Target, a bacterial Roadblock/LAMTOR2 domain-containing protein: MIDKIFQISNHVRYVAIYQDGKLQTQAKDGTKGASSSESDKYEELIANPVMLKAASQRGNIDCGGLDFLLIRYGNFFQFILPVSWGHVSVCIDKDAEPIVIGNKVKEFFVNELKFA

Starting antibody Fv, with VH and VL each numbered sequentially: VH: EVQLVESGGGLVQPGGSLRLSCAASGFTFSDYYMNWVRQAPGKGLEWVGQISSETFGSTTHYAESVKGRFTISRDDSKNSLYLQMNSLKTEDTAVYYCAREEPGRYGFDYWGQGTTVTVSS VL: DIVMTQTPLSLSVTPGQPASISCKSSQSLQLPSGTNLLNWVLQKPGQSPQRLIYEASKRASGVPDRFSGSGSGTDFTLKISRVEAEDVGVYYCMQLVKGFTFGQGTKLEIK

Here is the predicted structure of the unmutated complex.
């Protein structure tokens, strides 16, 4: 599953899948820090769920709900897709087209749910 | 310009086999999920099956009415989608369309002209 | 399986008048995000189907603004504010939450 997301583009740096309370992460080749593991846990277990909930609540008022989050950090884009069992997070190089990549990620996971 | 052209329809007896083709042009075929949809004479539209992009493993799904008899495949080097139909029944008589699935907007944004399959004794 | 029910099955409209088509699903078509996975598709006489509306209310590229979709969950409506001769055909709703299922179709005619 994570391997397929990396195949979407060479610009994908990092993928996280948070499913039913369990976190799976993978970084692009050569990235293997314990510090990366600690910030990944904070990001995916605390920061991203809080942002997703807030945006979903705001979107439900009069914006047609939340589709996805896209965050431009100084060094990269983070694309965050809420799904029924958790969320998917994809970090994308800052010189890429994050919406194009994000739409392919979204199609894959929505289709997996469609035939689950 | 996006084009989808079905071919291979014809008259076949019950229990027979037939292979449909859909030639794609005007887009990067390997990036798209593709679908078959059929329409029996004087009836509505019925989804037949789907194949995912090569990136996502060319995974197939089928309507229950055709599962085990029909097989969807793709050849991205030829920009072509296929439907192998085996053990054909009279209720498989229909116009068969190929349809492109649009990423991020959900649904079929381009349809071919259709090819007619007639299954009769 | 999700059952899609359209009403009416046939509709005859004077040019320039509005038209309304209902589509009901046996299960909610709303994702947890709030997105409704409901399409409207038109098949004109002798032509292939074409997408009109996606996500219940969003017009596909090139679709005139006289077409509008609304609704959520299980109840959806397609409206044509002023019917034109070129709008003749069969209108289908389609769910895409669990597999793909079309409604029975609504035939629109000019009287």
């Amino acid at each position: 599953m994570i391997d397929k997301i990396f195949q979407i583009s060479n610009h994908v740096r990092y993928v996280a899948i948070y499913q039913d309370g369990k976190l799976q992460t993978q970084a692009k080749d050569g990235t293997k820090g314990a510090s990366s593991s600690e910030s990944d846990k904070y990001e995916e277990l605390i920061a991203n769920p809080v942002m997703l909930k807030a945006a979903s609540q705001r979107g439900n008022i009069d914006c047609g709900g939340l589709d996805f989050l896209l965050i431009r950090y100084g060094n990269f884009f983070q694309f965050i897709l809420p799904v029924s069992w958790g969320h998917v997070s994809v970090c994308i190089d800052k010189d890429a087209e994050p919406i194009v990549i994000g739409n392919k990620v979204k199609e894959f996971f929505v289709n997996e749910l469609k035939f689950a | 310009e996006v084009q989808l052209v079905e071919s291979g329809g014809g008259l076949v007896q019950p229990g027979g086999s037939l292979r449909l083709s859909c030639a794609a042009s005007g887009f990067t075929f390997s990036d798209y999920y593709m679908n078959w949809v059929r329409q029996a004479p004087g009836k509505g539209l019925e989804w037949v099956g789907q194949i995912s992009s090569e990136t996502f493993g060319s995974t197939t799904h089928y309507a229950e009415s055709v599962k085990g008899r029909f097989t969807i495949s793709r050849d991205d080097s030829k920009n072509s989608l296929y439907l192998q139909m085996n053990s054909l029944k009279t209720e498989d008589t229909a116009v068969y369309y190929c349809a492109r699935e649009e990423p991020g907007r959900y649904g079929f944004d381009y349809w071919g002209q259709g090819t007619t399959v007639t299954v009769s004794s | 399986d999700i059952v899609m029910t359209q009403t009416p099955l046939s509709l005859s409209v004077t040019p320039g008048q509005p038209a309304s088509i209902s589509c009901k699903s046996s299960q909610s078509l709303q994702l947890p995000s709030g997105t409704n996975l409901l399409n409207w598709v038109l098949q004109k006489p002798g032509q292939s189907p074409q997408r009109l509306i996606y996500e219940a209310s969003k017009r596909a590229s090139g679709v005139p603004d006289r077409f509008s979709g609304s609704g959520s969950g299980t109840d959806f409506t397609l409206k044509i504010s002023r019917v034109e001769a070129e709008d003749v055909g069969v209108y289908y709703c389609m769910q895409l939450v669990k597999g793909f299922t079309f409604g029975q179709g609504t035939k629109l005619e000019i009287k």

All structures and binding changes described here are computed predictions, not laboratory observations.

## Candidate 1

Q: Is VL L37G bad news for binding?

A: Yes, predicted binding suffers, and the starting design remains the current lead. VL Leu37, in CDR-L1, only grazes target Val110. So light a contact hardly explains the loss, though the leucine may also support its own loop in a way flexible glycine cannot.

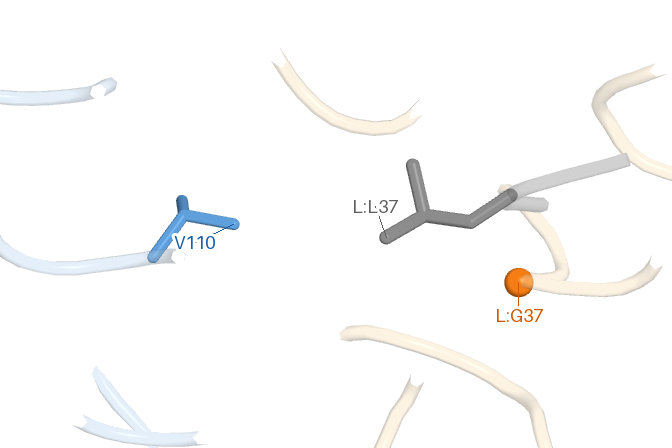
VL L37G beside target Val110, with the old side chain in gray, the new residue in orange and the target in blue. Only one of the repeated predictions is pictured each time, with dashes for its possible hydrogen bonds; a bond that most other predictions lack is treated as absent in the text.

## Candidate 2

Q: Does pairing VH Y106M with VL V97D improve binding, or is it a liability?

A: It is a large predicted liability. VH Tyr106, in CDR-H3, lies against target Lys106 and Val110, while VL Val97, in CDR-L3, just brushes target Lys114. Methionine gives up a broad aromatic face and aspartate adds a charge that is costly to bury, so either could be responsible.

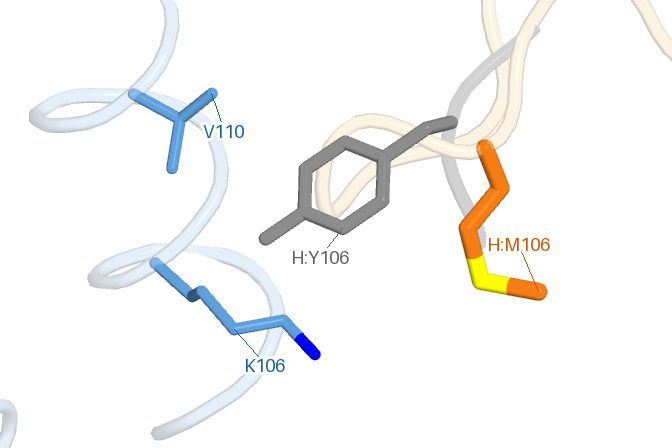
VH Y106M, overlaid on the earlier design's pose, near target Lys106 and Val110.

## Candidate 3

Q: Evaluate VL G99D: better binder, worse binder, or equivalent?

A: A far worse binder, as modelled. VL Gly99, in CDR-L3, forms a backbone-to-backbone hydrogen bond with target Lys114. Glycine permits backbone shapes that other residues resist, so aspartate may distort the loop, whatever attraction its charge has for the lysine.

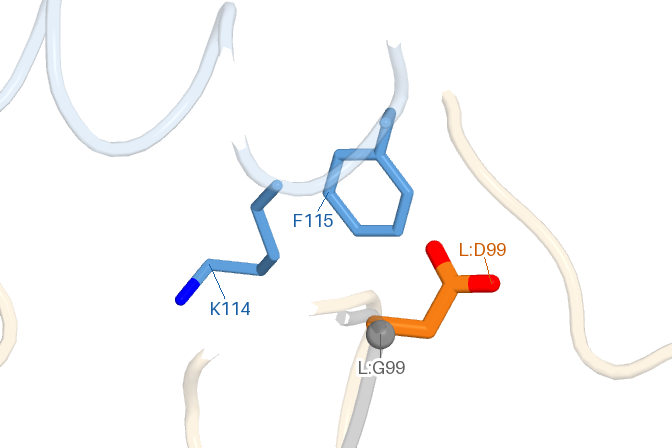
VL G99D, overlaid on the earlier design's pose, near target Lys114 and Phe115.

## Candidate 4

Q: Is the VL V97W variant a poorer binder than the current lead?

A: Yes, it is predicted to be much poorer. VL Val97 scarcely reaches target Lys114, but little contact need not mean spare room. Tryptophan's double ring may crowd CDR-L3, although the variant yields no reliable bound structure to confirm this.

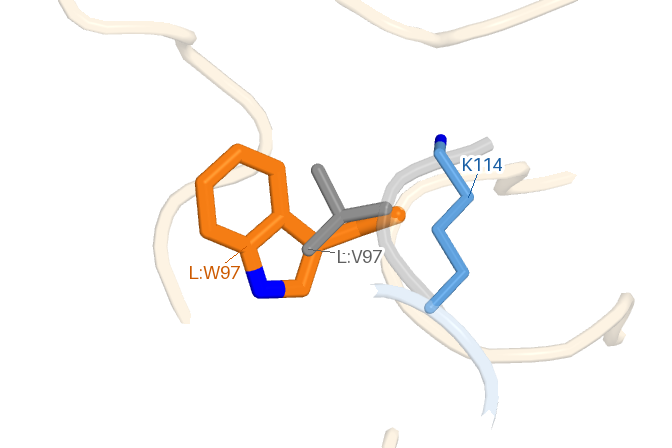
VL V97W beside target Lys114.

## Candidate 5

Q: Does VL V97R spell trouble for binding?

A: Yes, computed binding falls. Arginine puts a long, positive side chain where the compact valine skims target Lys114. Its bulk or repulsion from the lysine could account for the decline.

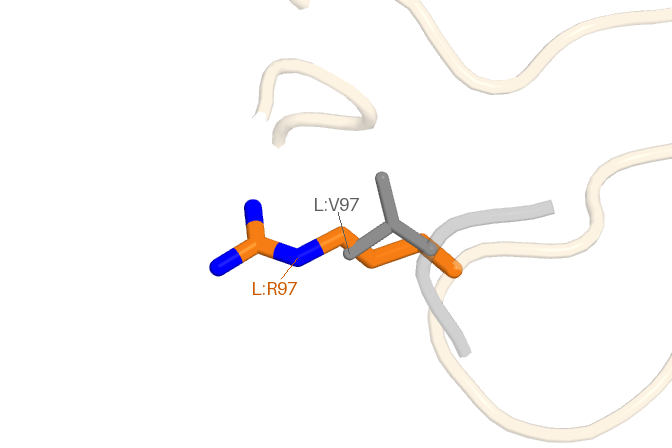
VL V97R, with no target residue close enough to be drawn.

## Candidate 6

Q: Do VH Y33D and VH F56Y together help binding, or hurt it?

A: They are predicted to hurt it badly. VH Tyr33, in CDR-H1, rests on target Glu107 and Asn111, and VH Phe56, in CDR-H2, meets target Lys4, Ile8 and Phe108. Aspartate trades a ring for a negative charge near the glutamate, while tyrosine brings a hydroxyl to a largely nonpolar patch. This pair alone cannot separate the effects.

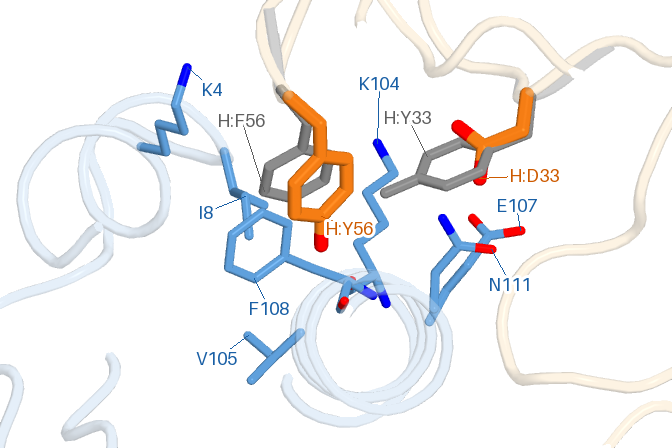
VH Y33D and F56Y, overlaid on the earlier design's pose, with target residues including Lys4, Ile8, Glu107, Phe108 and Asn111.

## Candidate 7

Q: Evaluate VH Y33F with VL V97L: better, worse, or equivalent?

A: Far worse in predicted binding, although both replacements are conservative. Phenylalanine retains the ring that VH Tyr33 lays against target Glu107 and Asn111, but lacks the hydroxyl that may suit these polar neighbours. Leucine adds one carbon to a VL side chain on the fringe of target Lys114. Neither can be singled out here.

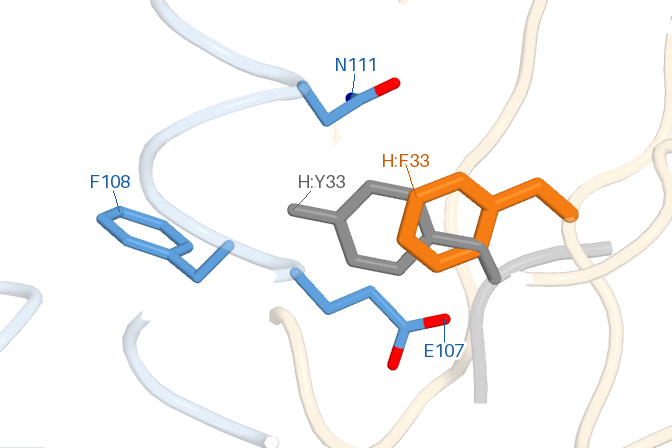
VH Y33F beside target Glu107, Phe108 and Asn111.

## Candidate 8

Q: Does VH F56Y alone make a poorer binder than the current lead?

A: Yes, the prediction is a poorer binder. The only addition is a hydroxyl on the ring that contacts target Lys4, Ile8 and Phe108, where it may lack room or a hydrogen-bond partner. The loss is smaller than in candidate 6, suggesting that VH Y33D added harm there.

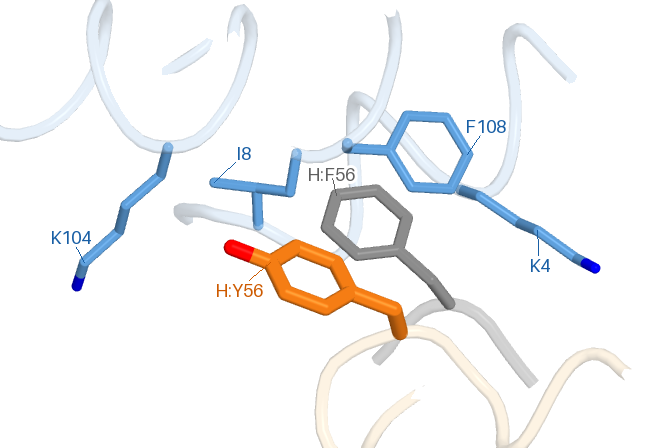
VH F56Y among target Lys4, Ile8, Lys104 and Phe108.

## Candidate 9

Q: Frankly, is VL S33T bad news for binding?

A: Yes, modelled binding weakens. VL Ser33, in CDR-L1, hydrogen-bonds through both its backbone and its side chain to the backbone of Leu66, in a target loop. Threonine keeps the hydroxyl, but its extra methyl group may upset that close geometry.

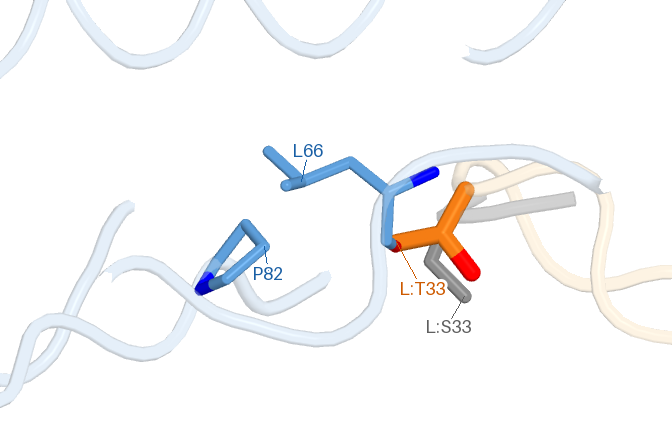
VL S33T, overlaid on the earlier design's pose, near target Leu66 and Pro82.

## Candidate 10

Q: Does VH T55S improve binding, or is it a liability?

A: It is a predicted liability. VH Thr55, in CDR-H2, sits against Gln7 on a target helix. Serine keeps the hydroxyl and drops the methyl group, which suggests that nonpolar bulk or branching is useful here.

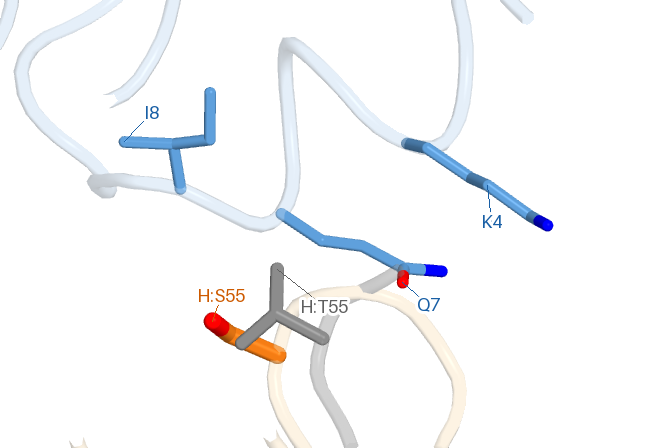
VH T55S near target Lys4, Gln7 and Ile8.

## Candidate 11

Q: How does VH Y33E with VH P103R rate: better, worse, or equivalent?

A: Far worse in computed binding, so the starting design is still the current lead. VH Tyr33 contacts target Glu107 and Asn111, and VH Pro103, in CDR-H3, leans on the same Glu107. The new glutamate may repel it. Arginine could attract it, but sacrifices proline's rigidity. Each replacement's share is unknown.

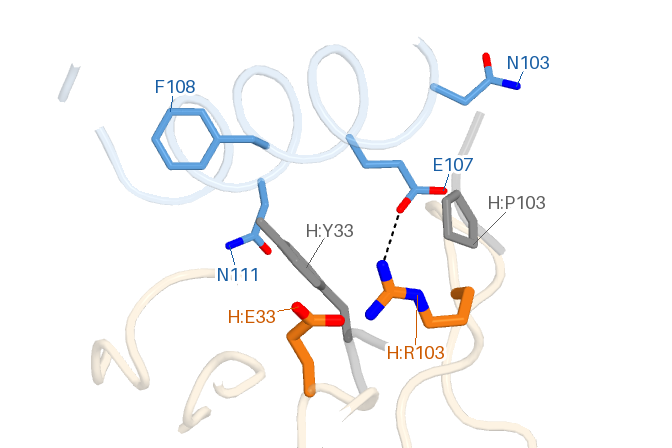
VH Y33E and P103R near target Asn103, Glu107, Phe108 and Asn111.

## Candidate 12

Q: Is the variant with VH G104I and VL P32V a poorer binder than the current lead?

A: No, it is predicted to bind better, and both replacements are carried forward. In CDR-H3, VH Gly104 makes a backbone hydrogen bond to target Lys106, whereas isoleucine presses against target Asn103. In CDR-L1, VL Pro32 meets only target Ser84, whereas valine also reaches the target strand residues Pro82 and Val83.

Elsewhere, VH Asp31 loses its salt bridge with target Lys104, VH Thr55 leaves target Gln7, and VH Phe56 no longer rests on target Lys4. The new packing appears to outweigh these losses, though neither replacement can take sole credit.

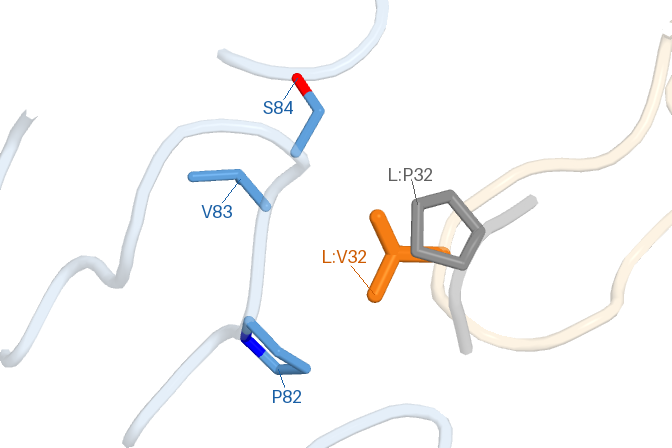
VL P32V beside target Pro82, Val83 and Ser84.

## Candidate 13

Q: Is VL V97L, added to the new lead, bad news for binding?

A: No, predicted binding rises, and the leucine joins the current lead. Valine lightly touches target Leu113 and Lys114, and leucine only brushes Lys114, so the benefit is probably indirect. Neighbouring VL Lys98 gains a hydrogen bond to the backbone of target Leu113, and VH Thr55 returns to target Gln7. This casts suspicion on VH Y33F in candidate 7, although that pair was built on a different lead.

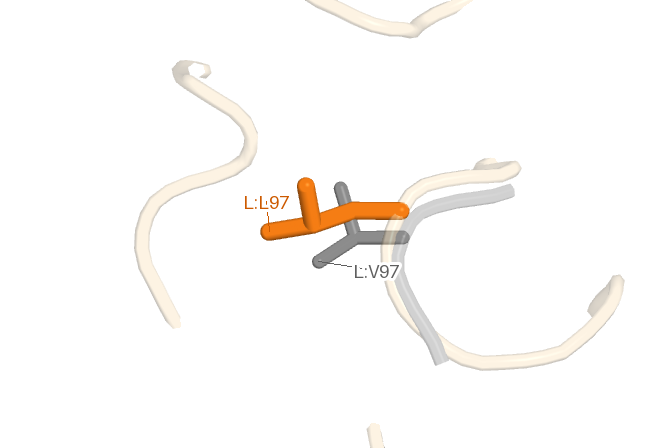
VL V97L, with no target residue near enough to be drawn.

## Candidate 14

Q: Is VH Y33D on its own an asset or a liability?

A: A severe liability for predicted binding, and it is not kept. With no accompanying replacement, the loss belongs to this position. It probably comes from removing the ring that covers target Glu107 and Asn111, compounded by a negative charge beside the glutamate.

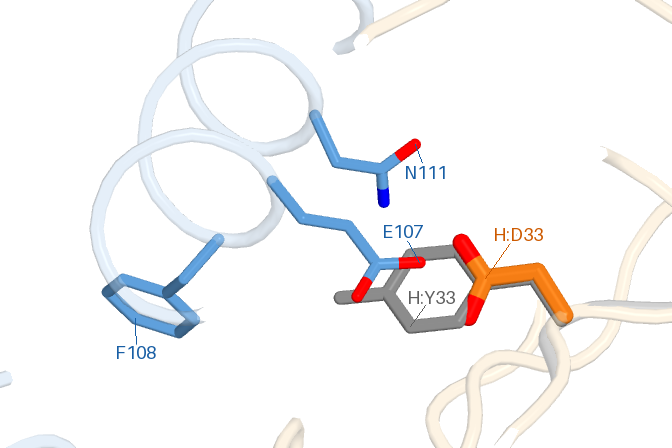
VH Y33D, overlaid on the earlier design's pose, near target Glu107, Phe108 and Asn111.

## Candidate 15

Q: Evaluate VH Y33D with VL L97R: better binder, worse binder, or equivalent?

A: A far worse binder by prediction, leaving the current lead unchanged. The VH ring over target Glu107 and Asn111 is again removed, while arginine replaces the VL leucine at the edge of target Lys114. VH Y33D alone suffices for a large loss, and the arginine does not rescue it.

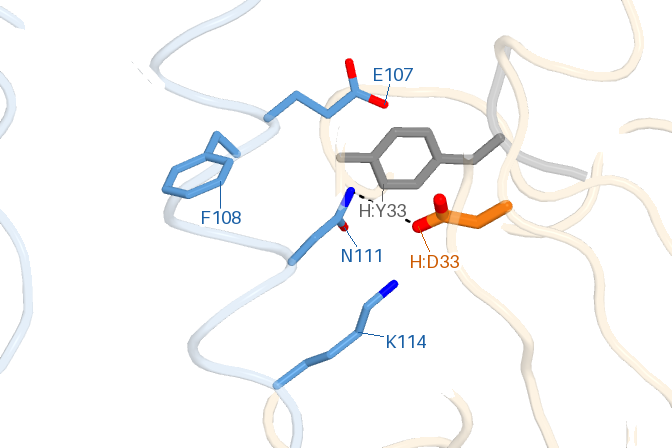
VH Y33D with target Glu107, Phe108, Asn111 and Lys114.

## Candidate 16

Q: Is the VH T55I variant a poorer binder than the current lead?

A: No, it is modelled as a better binder, and the replacement is kept. In the current lead, VH Thr55 contacts target Gln7 and Ile8. Isoleucine settles on Ile8 alone, while VL Lys98 gains packing against target Lys114. With serine worse than threonine earlier and isoleucine better now, the position seems to reward branched, nonpolar bulk.

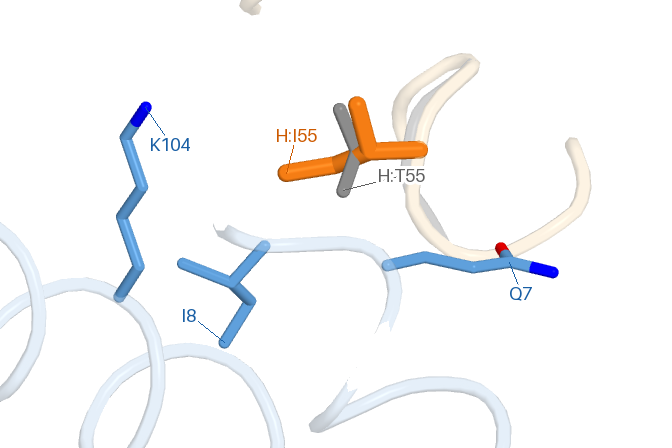
VH T55I near target Gln7, Ile8 and Lys104.

## What the target wants

The best design carries VH T55I, VH G104I, VL P32V and VL V97L. It is predicted to bind far better than the start, with a confidently modelled interface.

Final design: VH: EVQLVESGGGLVQPGGSLRLSCAASGFTFSDYYMNWVRQAPGKGLEWVGQISSEIFGSTTHYAESVKGRFTISRDDSKNSLYLQMNSLKTEDTAVYYCAREEPIRYGFDYWGQGTTVTVSS VL: DIVMTQTPLSLSVTPGQPASISCKSSQSLQLVSGTNLLNWVLQKPGQSPQRLIYEASKRASGVPDRFSGSGSGTDFTLKISRVEAEDVGVYYCMQLLKGFTFGQGTKLEIK

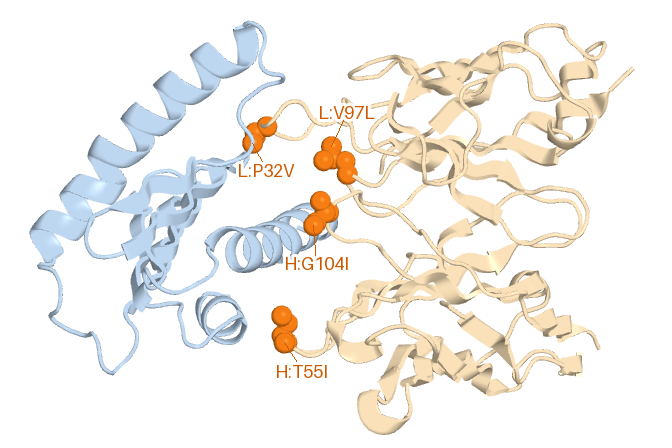
The whole final complex, with the target in pale blue, the binder in pale orange and the side chains that differ from the start as orange spheres.

The predictions favor aromatic side chains against the target's helices. VH Tyr33 covers target Glu107 and Asn111, VH Phe56 meets target Ile8, Lys104 and Phe108, and VH Tyr106 rests on target Val110. Target Phe115 is surrounded by VH Trp47, Gln50 and His61 and VL Phe100, none of which was varied. Target Lys114 is held by hydrogen bonds from the backbones of VL Leu96 and Gly99.

Around these contacts, the predictions favor moderate, branched, nonpolar side chains: VH Ile55 on target Ile8, VL Leu97 near target Lys114 and, tested only together, VH Ile104 on target Asn103 and VL Val32 on target Pro82 through Ser84.

They also favor keeping VL Gly99, Ser33 and Leu37. The changes they disfavor include an acid at VH 33, an added hydroxyl at VH 56, a smaller side chain at VH 55, and a very bulky or positively charged one at VL 97.